# Side-chain swaps in a nanobody against a THUMP-like domain

The target was a THUMP-like domain-containing protein from Actinomycetes, possibly just one domain of it. The site spanned several strands and their neighbouring helices and loops, mixing charged and hydrophobic side chains.

Target sequence: MAQREARLPWARRFVVTEAMPFNVKRLRAALRDRGVGRLTVKKRGVSIEPDQLRRQLRLKGDASATCVLTRAGSTQVALLVSGP

Starting nanobody: QVQLVESGGGLVQTGGSLRLSCAASGRTNGDLSIGWFRQAPGKEREFVSSISLGSGRTFYANSVKGRFTISRDNAKNTVYLQMNSLKAEDTAVYYCAALAPYDDDEEGTTVRFYWGQGTQVTVSS

Folding the sequences together gives this model.
């Protein structure tokens, strides 16, 4: 059963634009396709180290993006998100 | 709220095919990714395939690449999983999942998945 959460008036909303199973090569490709050179990494429920991930991604570009690393069942997933 | 209804499961022989459907309804606040997960007896729920509703980008677990195809029909708000060359190890309850928009507040990042009820797929010899 999906868990419902009330929205707090002071919380900033983010929209998930892409979700994928976590894989450095796939994530790099998706970010480079978007021209992303600066990546903010947030995480919940995973032990992936953000600074190490950014070094592995070797991003090029002028755009910025936010990635959320989390877990769905037994699978680590990467979410590309955009702000309000 | 997003509501997800799976259909299309059943009993099929090895080598056979099934097509699963996931009908999504309700309000969304942005582009949702919809995916399929499955859970075999005694195992954790695992990723099978996903499609981004905005970009159309698709992803597959290695165990199903070349045999399963995910697609969508935006007019019907429906995502399909075509399962070909089915094997006994594909036997599982298949769940449709969607990501809700999430909020980042002072207490941290909240990520929530909507899940369907599941549809049983049984592959027999």
């Amino acid at each position: 059963m999906a868990q419902r959460e009330a929205r707090l008036p002071w919380a900033r909303r983010f929209v998930v634009t892409e979700a994928m199973p976590f894989n450095v090569k796939r994530l790099r490709a998706a970010l480079r396709d978007r021209g992303v050179g600066r990546l903010t990494v947030k995480k919940r429920g995973v032990s992936i180290e953000p600074d190490q991930l950014r070094r592995q991604l070797r991003l090029k570009g002028d755009a910025s993006a936010t990635c959320v690393l989390t877990r769905a069942g037994s699978t680590q997933v990467a979410l590309l998100v955009s702000g309000p | 709220q997003v509501q997800l209804v799976e259909s299309g499961g059943g009993l099929v022989q090895t080598g056979g095919s099934l097509r699963l459907s996931c009908a999504a309804s309700g309000r969304t606040n942005g582009d949702l990714s919809i995916g399929w997960f499955r859970q075999a007896p005694g195992k954790e729920r695992e990723f099978v395939s996903s499609i981004s509703l905005g970009s159309g980008r698709t992803f597959y677990a290695n165990s199903v690449k070349g045999r399963f195809t995910i697609s969508r029909d935006n007019a019907k708000n429906t995502v399909y999983l075509q399962m070909n060359s089915l094997k006994a190890e594909d036997t599982a309850v298949y769940y449709c999942a969607a990501l809700a928009p999430y909020d980042d507040d002072e207490e941290g990042t909240t990520v929530r998945f909507y899940w369907g009820q599941g549809t049983q797929v049984t592959v027999s010899s």

All structures and effects were computed, not measured, by comparing predicted interfaces. Each mutant was made from, and judged against, the baseline, meaning the leading design at that point. Swaps were always in the nanobody, and numbering runs sequentially along each chain rather than following an antibody scheme.

## 1. Position 103, CDR3

The first swap was aspartate 103 to glutamate. The starting nanobody could not be placed reliably on the target, so Asp103 had no identifiable partners. Predicted binding was essentially unchanged, and the placement stayed uncertain.

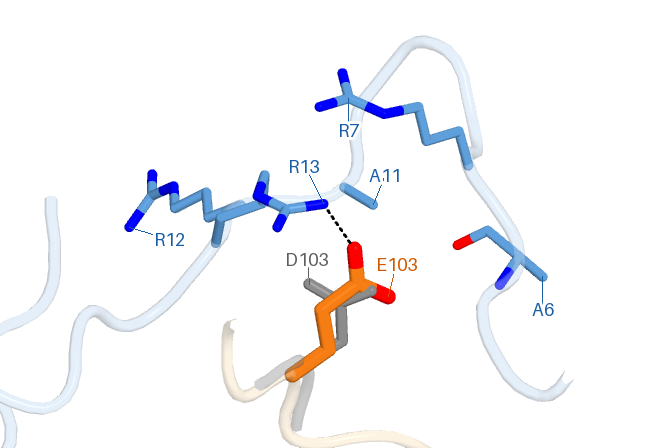
Aspartate 103 to glutamate near target Arg7, Arg12 and Arg13, with the old side chain gray, the new one orange and target residues blue. Dashes in these pictures mark polar contacts in a single prediction; only those that persist from model to model count as bonds in the text.

## 2. Position 52, CDR2

Changing serine 52 to lysine replaced a small residue, also without assignable contacts, with a long cation. This mutant was a poorer predicted binder. It too lacked a reliable pose, leaving the cause unclear.

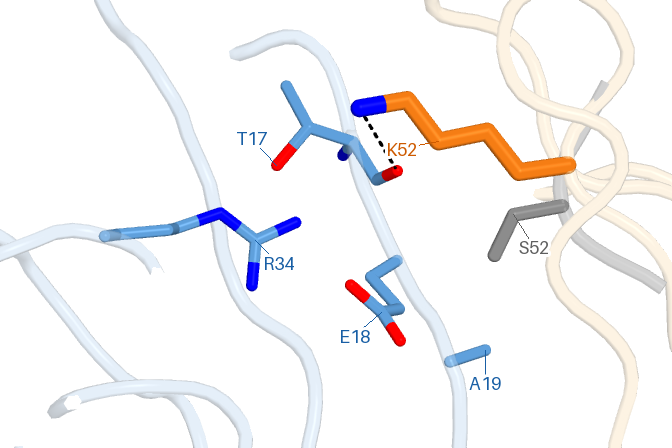
Serine 52 to lysine near target Thr17, Glu18 and Arg34.

## 3. Position 32, CDR1

Swapping leucine 32 to isoleucine moved a branch closer to the backbone, at a position with no established partners. The mutant performed about equally in silico, and its docking remained unsettled.

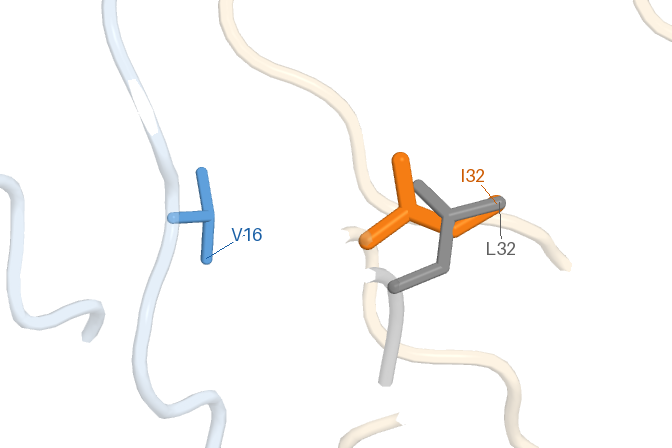
Leucine 32 to isoleucine near target Val16.

## 4. Position 32, CDR1

Next, leucine 32 to valine shortened the same side chain. Predicted binding held level. Neither hydrophobic alternative had produced a trustworthy pose.

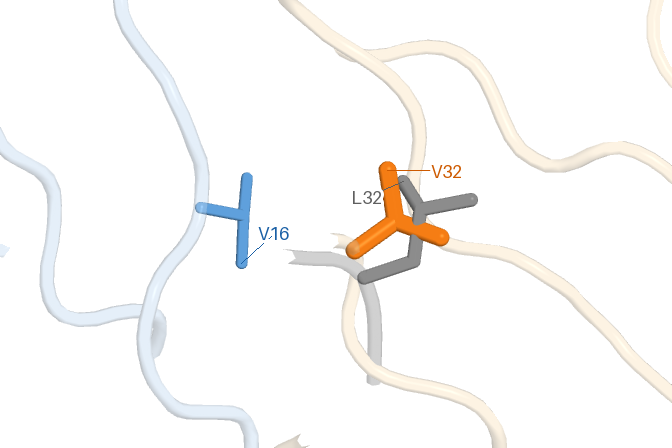
Leucine 32 to valine near target Val16.

## 5. Position 31, CDR1

The swap of aspartate 31 to serine removed a negative charge whose partners were unknown. It made no appreciable difference to predicted binding or to the uncertain placement.

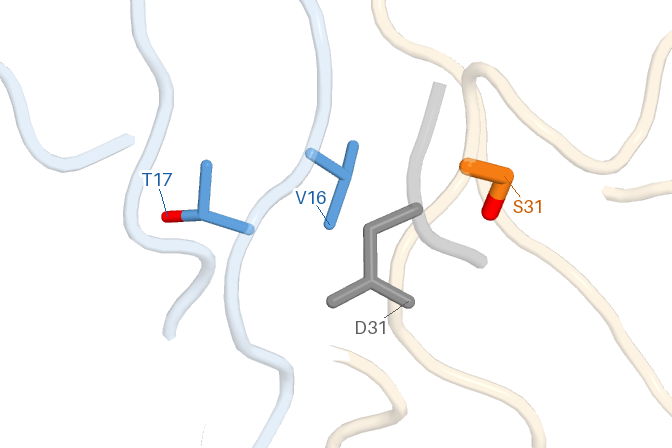
Aspartate 31 to serine near target Val16 and Thr17.

## 6. Position 101, CDR3

Changing proline 101 to alanine opened a rigid ring that had no dependable contacts. The mutant was predicted to bind more tightly and became the baseline.

A defined pose emerged, with Ala101 resting against target Phe14 and hydrogen bonding to it, backbone to backbone. Proline lacks an amide hydrogen and restricts backbone shape, so removing it probably allowed this pairing.

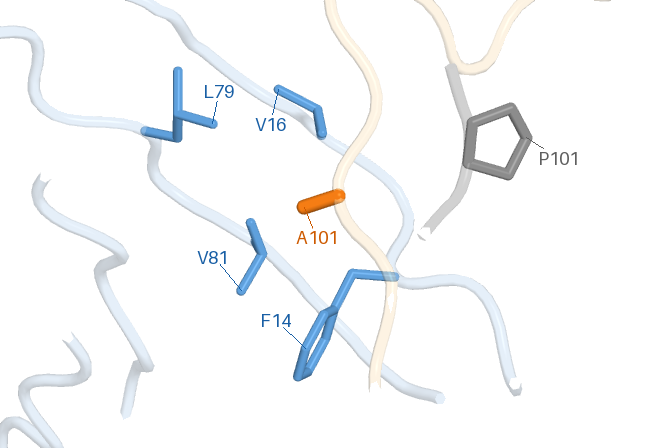
Proline 101 to alanine near target Phe14, Val16 and Leu79, with the old binder overlaid on the new pose.

## 7. Position 59, CDR2

This mutant changed phenylalanine 59 to isoleucine, where the ring had leaned on target Met20 and Arg26. It was a comparable predicted binder, and Phe59 stayed. Isoleucine lost Arg26 but kept Met20, which apparently sufficed in this setting.

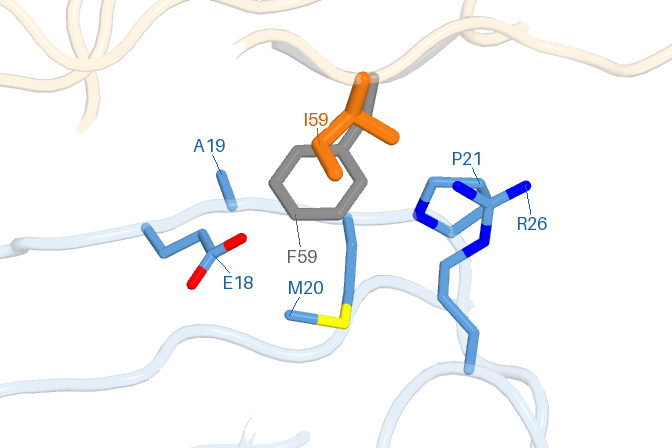
Phenylalanine 59 to isoleucine near target Met20, Pro21 and Arg26.

## 8. Position 103, CDR3

The swap of aspartate 103 to glutamate returned, now alongside Ala101. Asp103 had touched target Phe14 and made a backbone hydrogen bond with target Arg12. The swap was predicted to improve binding and joined the baseline.

Glu103 kept those contacts and added a salt bridge to target Lys42, probably thanks to its extra methylene. That reach seemingly mattered only once the loop was docked. Contacts in CDR2 also rearranged.

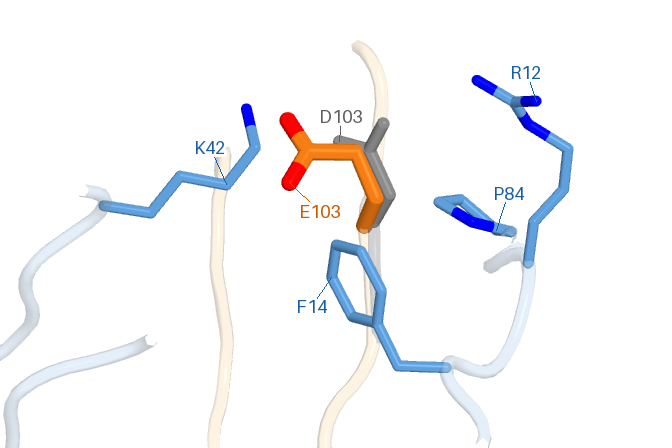
Aspartate 103 to glutamate near target Arg12, Phe14 and Lys42.

## 9. Position 109, CDR3

Swapping threonine 109 to glutamine altered a residue that lay against target Lys42 and Val68 and hydrogen bonded through its backbone to Arg44. The mutant underperformed in silico and was dropped.

Gln109 lost Val68, the pose shifted, and Ala101 no longer nestled against target Phe14. Threonine's compact, methyl-bearing branch probably suited the valine better than a long polar amide.

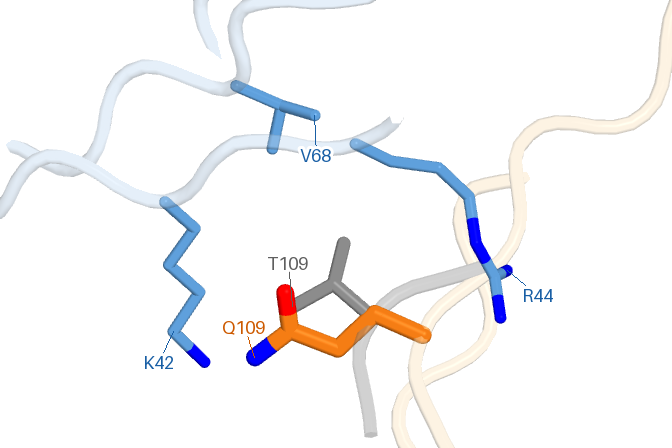
Threonine 109 to glutamine near target Lys42, Arg44 and Val68.

## 10. Position 103, CDR3

Changing glutamate 103 to leucine put a hydrocarbon in place of the acid that met target Arg12, Phe14 and Lys42. Binding was predicted to weaken. Leucine still touched all of them but could not form the salt bridge, suggesting that charge mattered beyond filling the space.

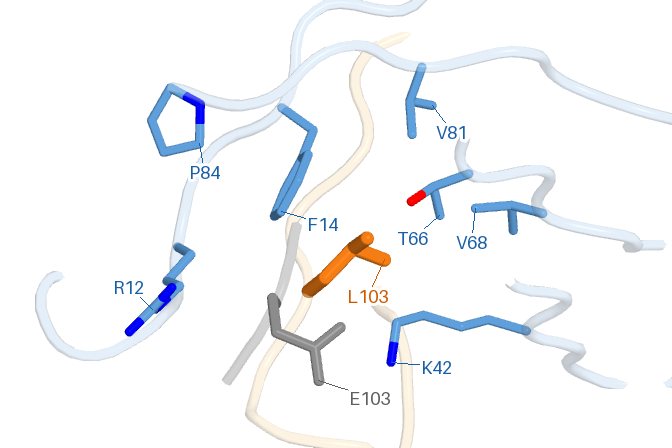
Glutamate 103 to leucine near target Arg12, Phe14 and Lys42.

## 11. Position 59, CDR2

Next came phenylalanine 59 to leucine, with the ring now covering target Ala19, Met20 and Pro21. This mutant was a much poorer predicted binder and could no longer be docked reliably.

Isoleucine had been tolerated on an earlier baseline, so aromaticity alone was not an explanation. Side-chain shape or the changed surroundings may have mattered.

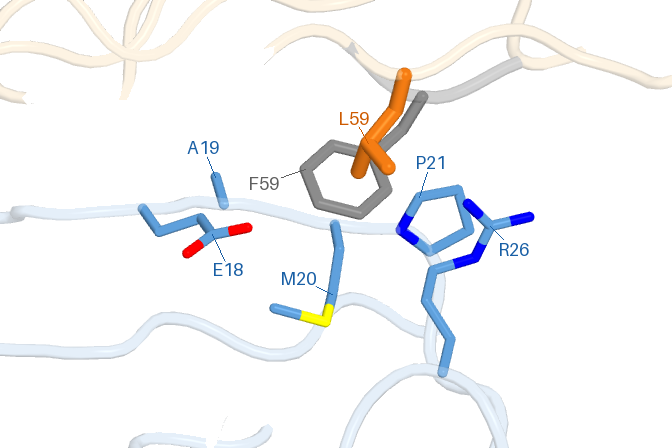
Phenylalanine 59 to leucine near target Ala19, Met20 and Pro21.

## 12. Position 52, CDR2

Swapping serine 52 to arginine introduced a cation where serine had touched target Glu18. Despite the opposite charges, the swap was predicted to impair binding, and the pose became unreliable. Together with the lysine mutant, this suggested little room for long basic side chains.

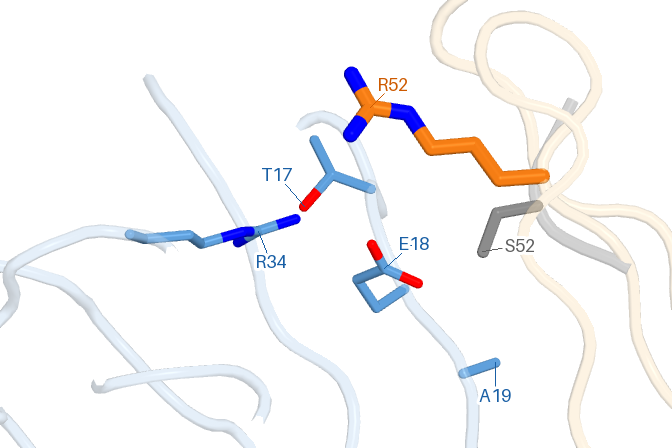
Serine 52 to arginine near target Thr17, Glu18 and Arg34.

## 13. Position 103, CDR3

The swap of glutamate 103 to tyrosine offered a ring in place of the acid linking target Arg12, Phe14 and Lys42. It underperformed in silico. Only the Phe14 contact survived, which apparently could not compensate for the lost salt bridge and backbone hydrogen bond.

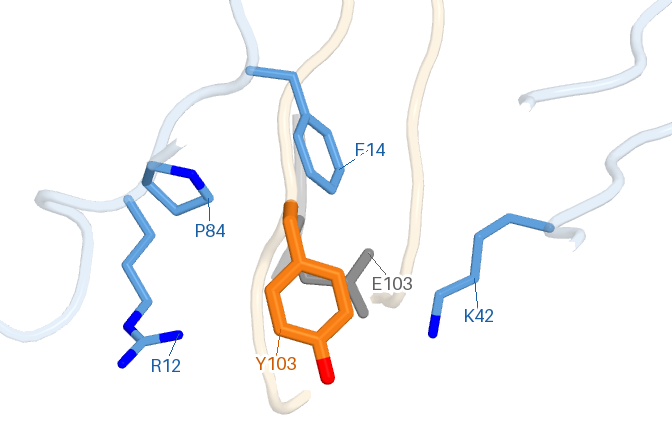
Glutamate 103 to tyrosine near target Arg12, Phe14 and Lys42.

## 14. Position 103, CDR3

Changing glutamate 103 to lysine reversed the charge that had paired with target Lys42. The mutant was predicted to bind more weakly, so Glu103 remained. Lysine kept the contacts with target Arg12 and Phe14 but, like leucine and tyrosine, lacked the salt bridge, the likely common cause.

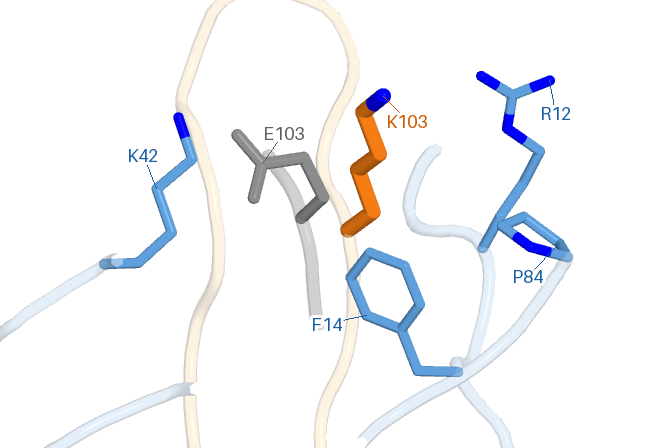
Glutamate 103 to lysine near target Arg12, Phe14 and Lys42.

## 15. Position 29, CDR1

Swapping asparagine 29 to glutamine lengthened a residue that only grazed target Arg13. Predicted binding stayed about the same, and the baseline stood. Gln29 found no consistent partner, as might be expected at the interface's fringe.

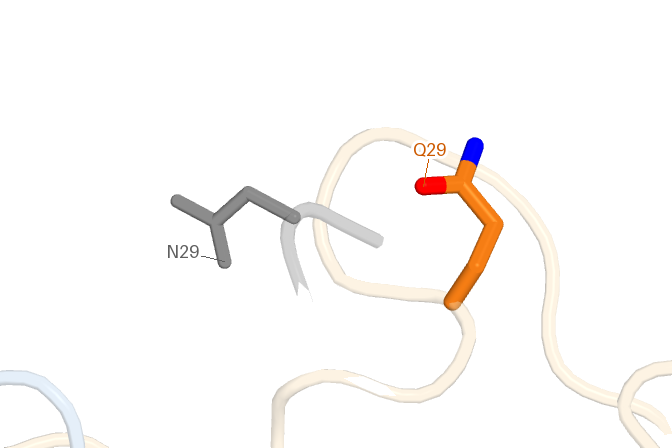
Asparagine 29 to glutamine, with the old binder overlaid on the new pose and no target residue close enough to draw.

## 16. Position 50, CDR2

This mutant changed serine 50 to tyrosine, where serine had hydrogen bonded to the backbone of target Ala19. It was a poorer predicted binder and was set aside. The ring lay against target Glu18 and Ala19, but the hydrogen bond vanished, probably because tyrosine held its hydroxyl too far out.

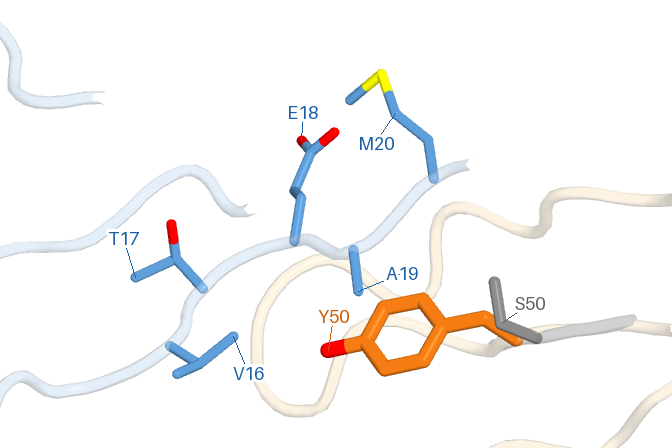
Serine 50 to tyrosine near target Glu18, Ala19 and Met20.

## 17. Position 31, CDR1

The swap of aspartate 31 to serine returned, with Asp31 now touching target Val15 and forming a salt bridge with Arg13. The mutant strongly outperformed the baseline in silico and replaced it.

Ser31 itself only brushed target Val16. However, the nanobody's Gly30 and Leu32 gained backbone hydrogen bonds to Val16, and Leu32 settled against Val15. The smaller residue probably let CDR1 align with this strand, outweighing the lost salt bridge and some lost contacts elsewhere. The same swap had been neutral before Ala101 and Glu103 were present.

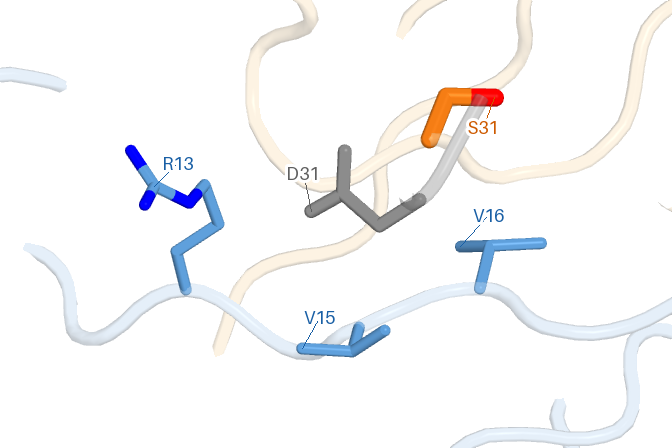
Aspartate 31 to serine near target Arg13, Val15 and Val16.

## 18. Position 104, CDR3

Changing aspartate 104 to glutamate extended an acid that lay against target Arg7 in a salt bridge. The swap was predicted to impair binding severely and was rejected.

Glu104 touched target Leu8 instead. The nanobody's Tyr102 lost its Leu8 contact, and Glu106 lost its own salt bridge to Arg7. The added length, helpful at position 103, apparently disrupted a closely fitted cluster here.

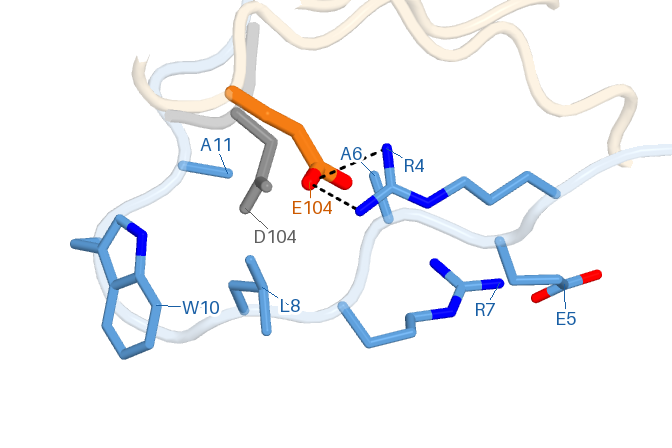
Aspartate 104 to glutamate near target Arg7, Leu8 and Trp10.

## What the target wants from a binder

The best design carried Ser31, Ala101 and Glu103. It was a far better predicted binder than the start, with a confidently modelled interface.

Final nanobody: QVQLVESGGGLVQTGGSLRLSCAASGRTNGSLSIGWFRQAPGKEREFVSSISLGSGRTFYANSVKGRFTISRDNAKNTVYLQMNSLKAEDTAVYYCAALAAYEDDEEGTTVRFYWGQGTQVTVSS

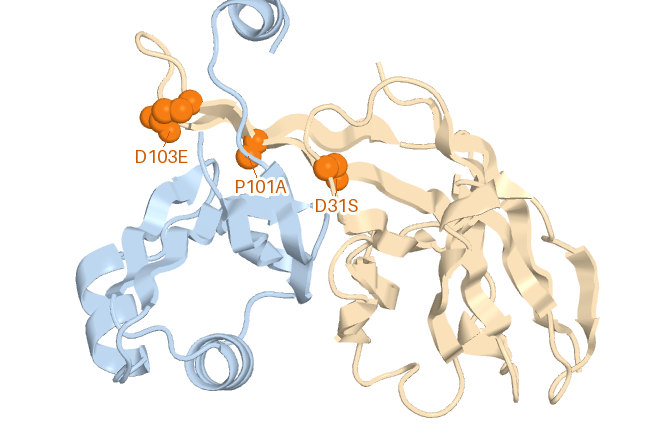
The final complex, with the target pale blue, the binder pale orange and side chains that differ from the start as orange spheres.

The predictions favored backbone pairing along the target strand from Phe14 to Ala19. On the nanobody, that meant alanine rather than proline at 101, and serines at 31, 50 and 52.

They also favored acids of the right length facing the target's basic residues: Glu103 for Lys42, and Asp104, supported by Glu106, for Arg7. Compact Thr109 suited target Val68, and Phe59 was the safest choice against target Met20. The nanobody's Arg57, Asp105 and Arg112 added salt bridges, and Phe37, Phe47, Leu99 and Val111 added hydrophobic contact, though none of these was varied.

The predictions argued against long cations at 52, tyrosine at 50, leucine at 59, glutamine at 109, losing the acid at 103 and lengthening the one at 104.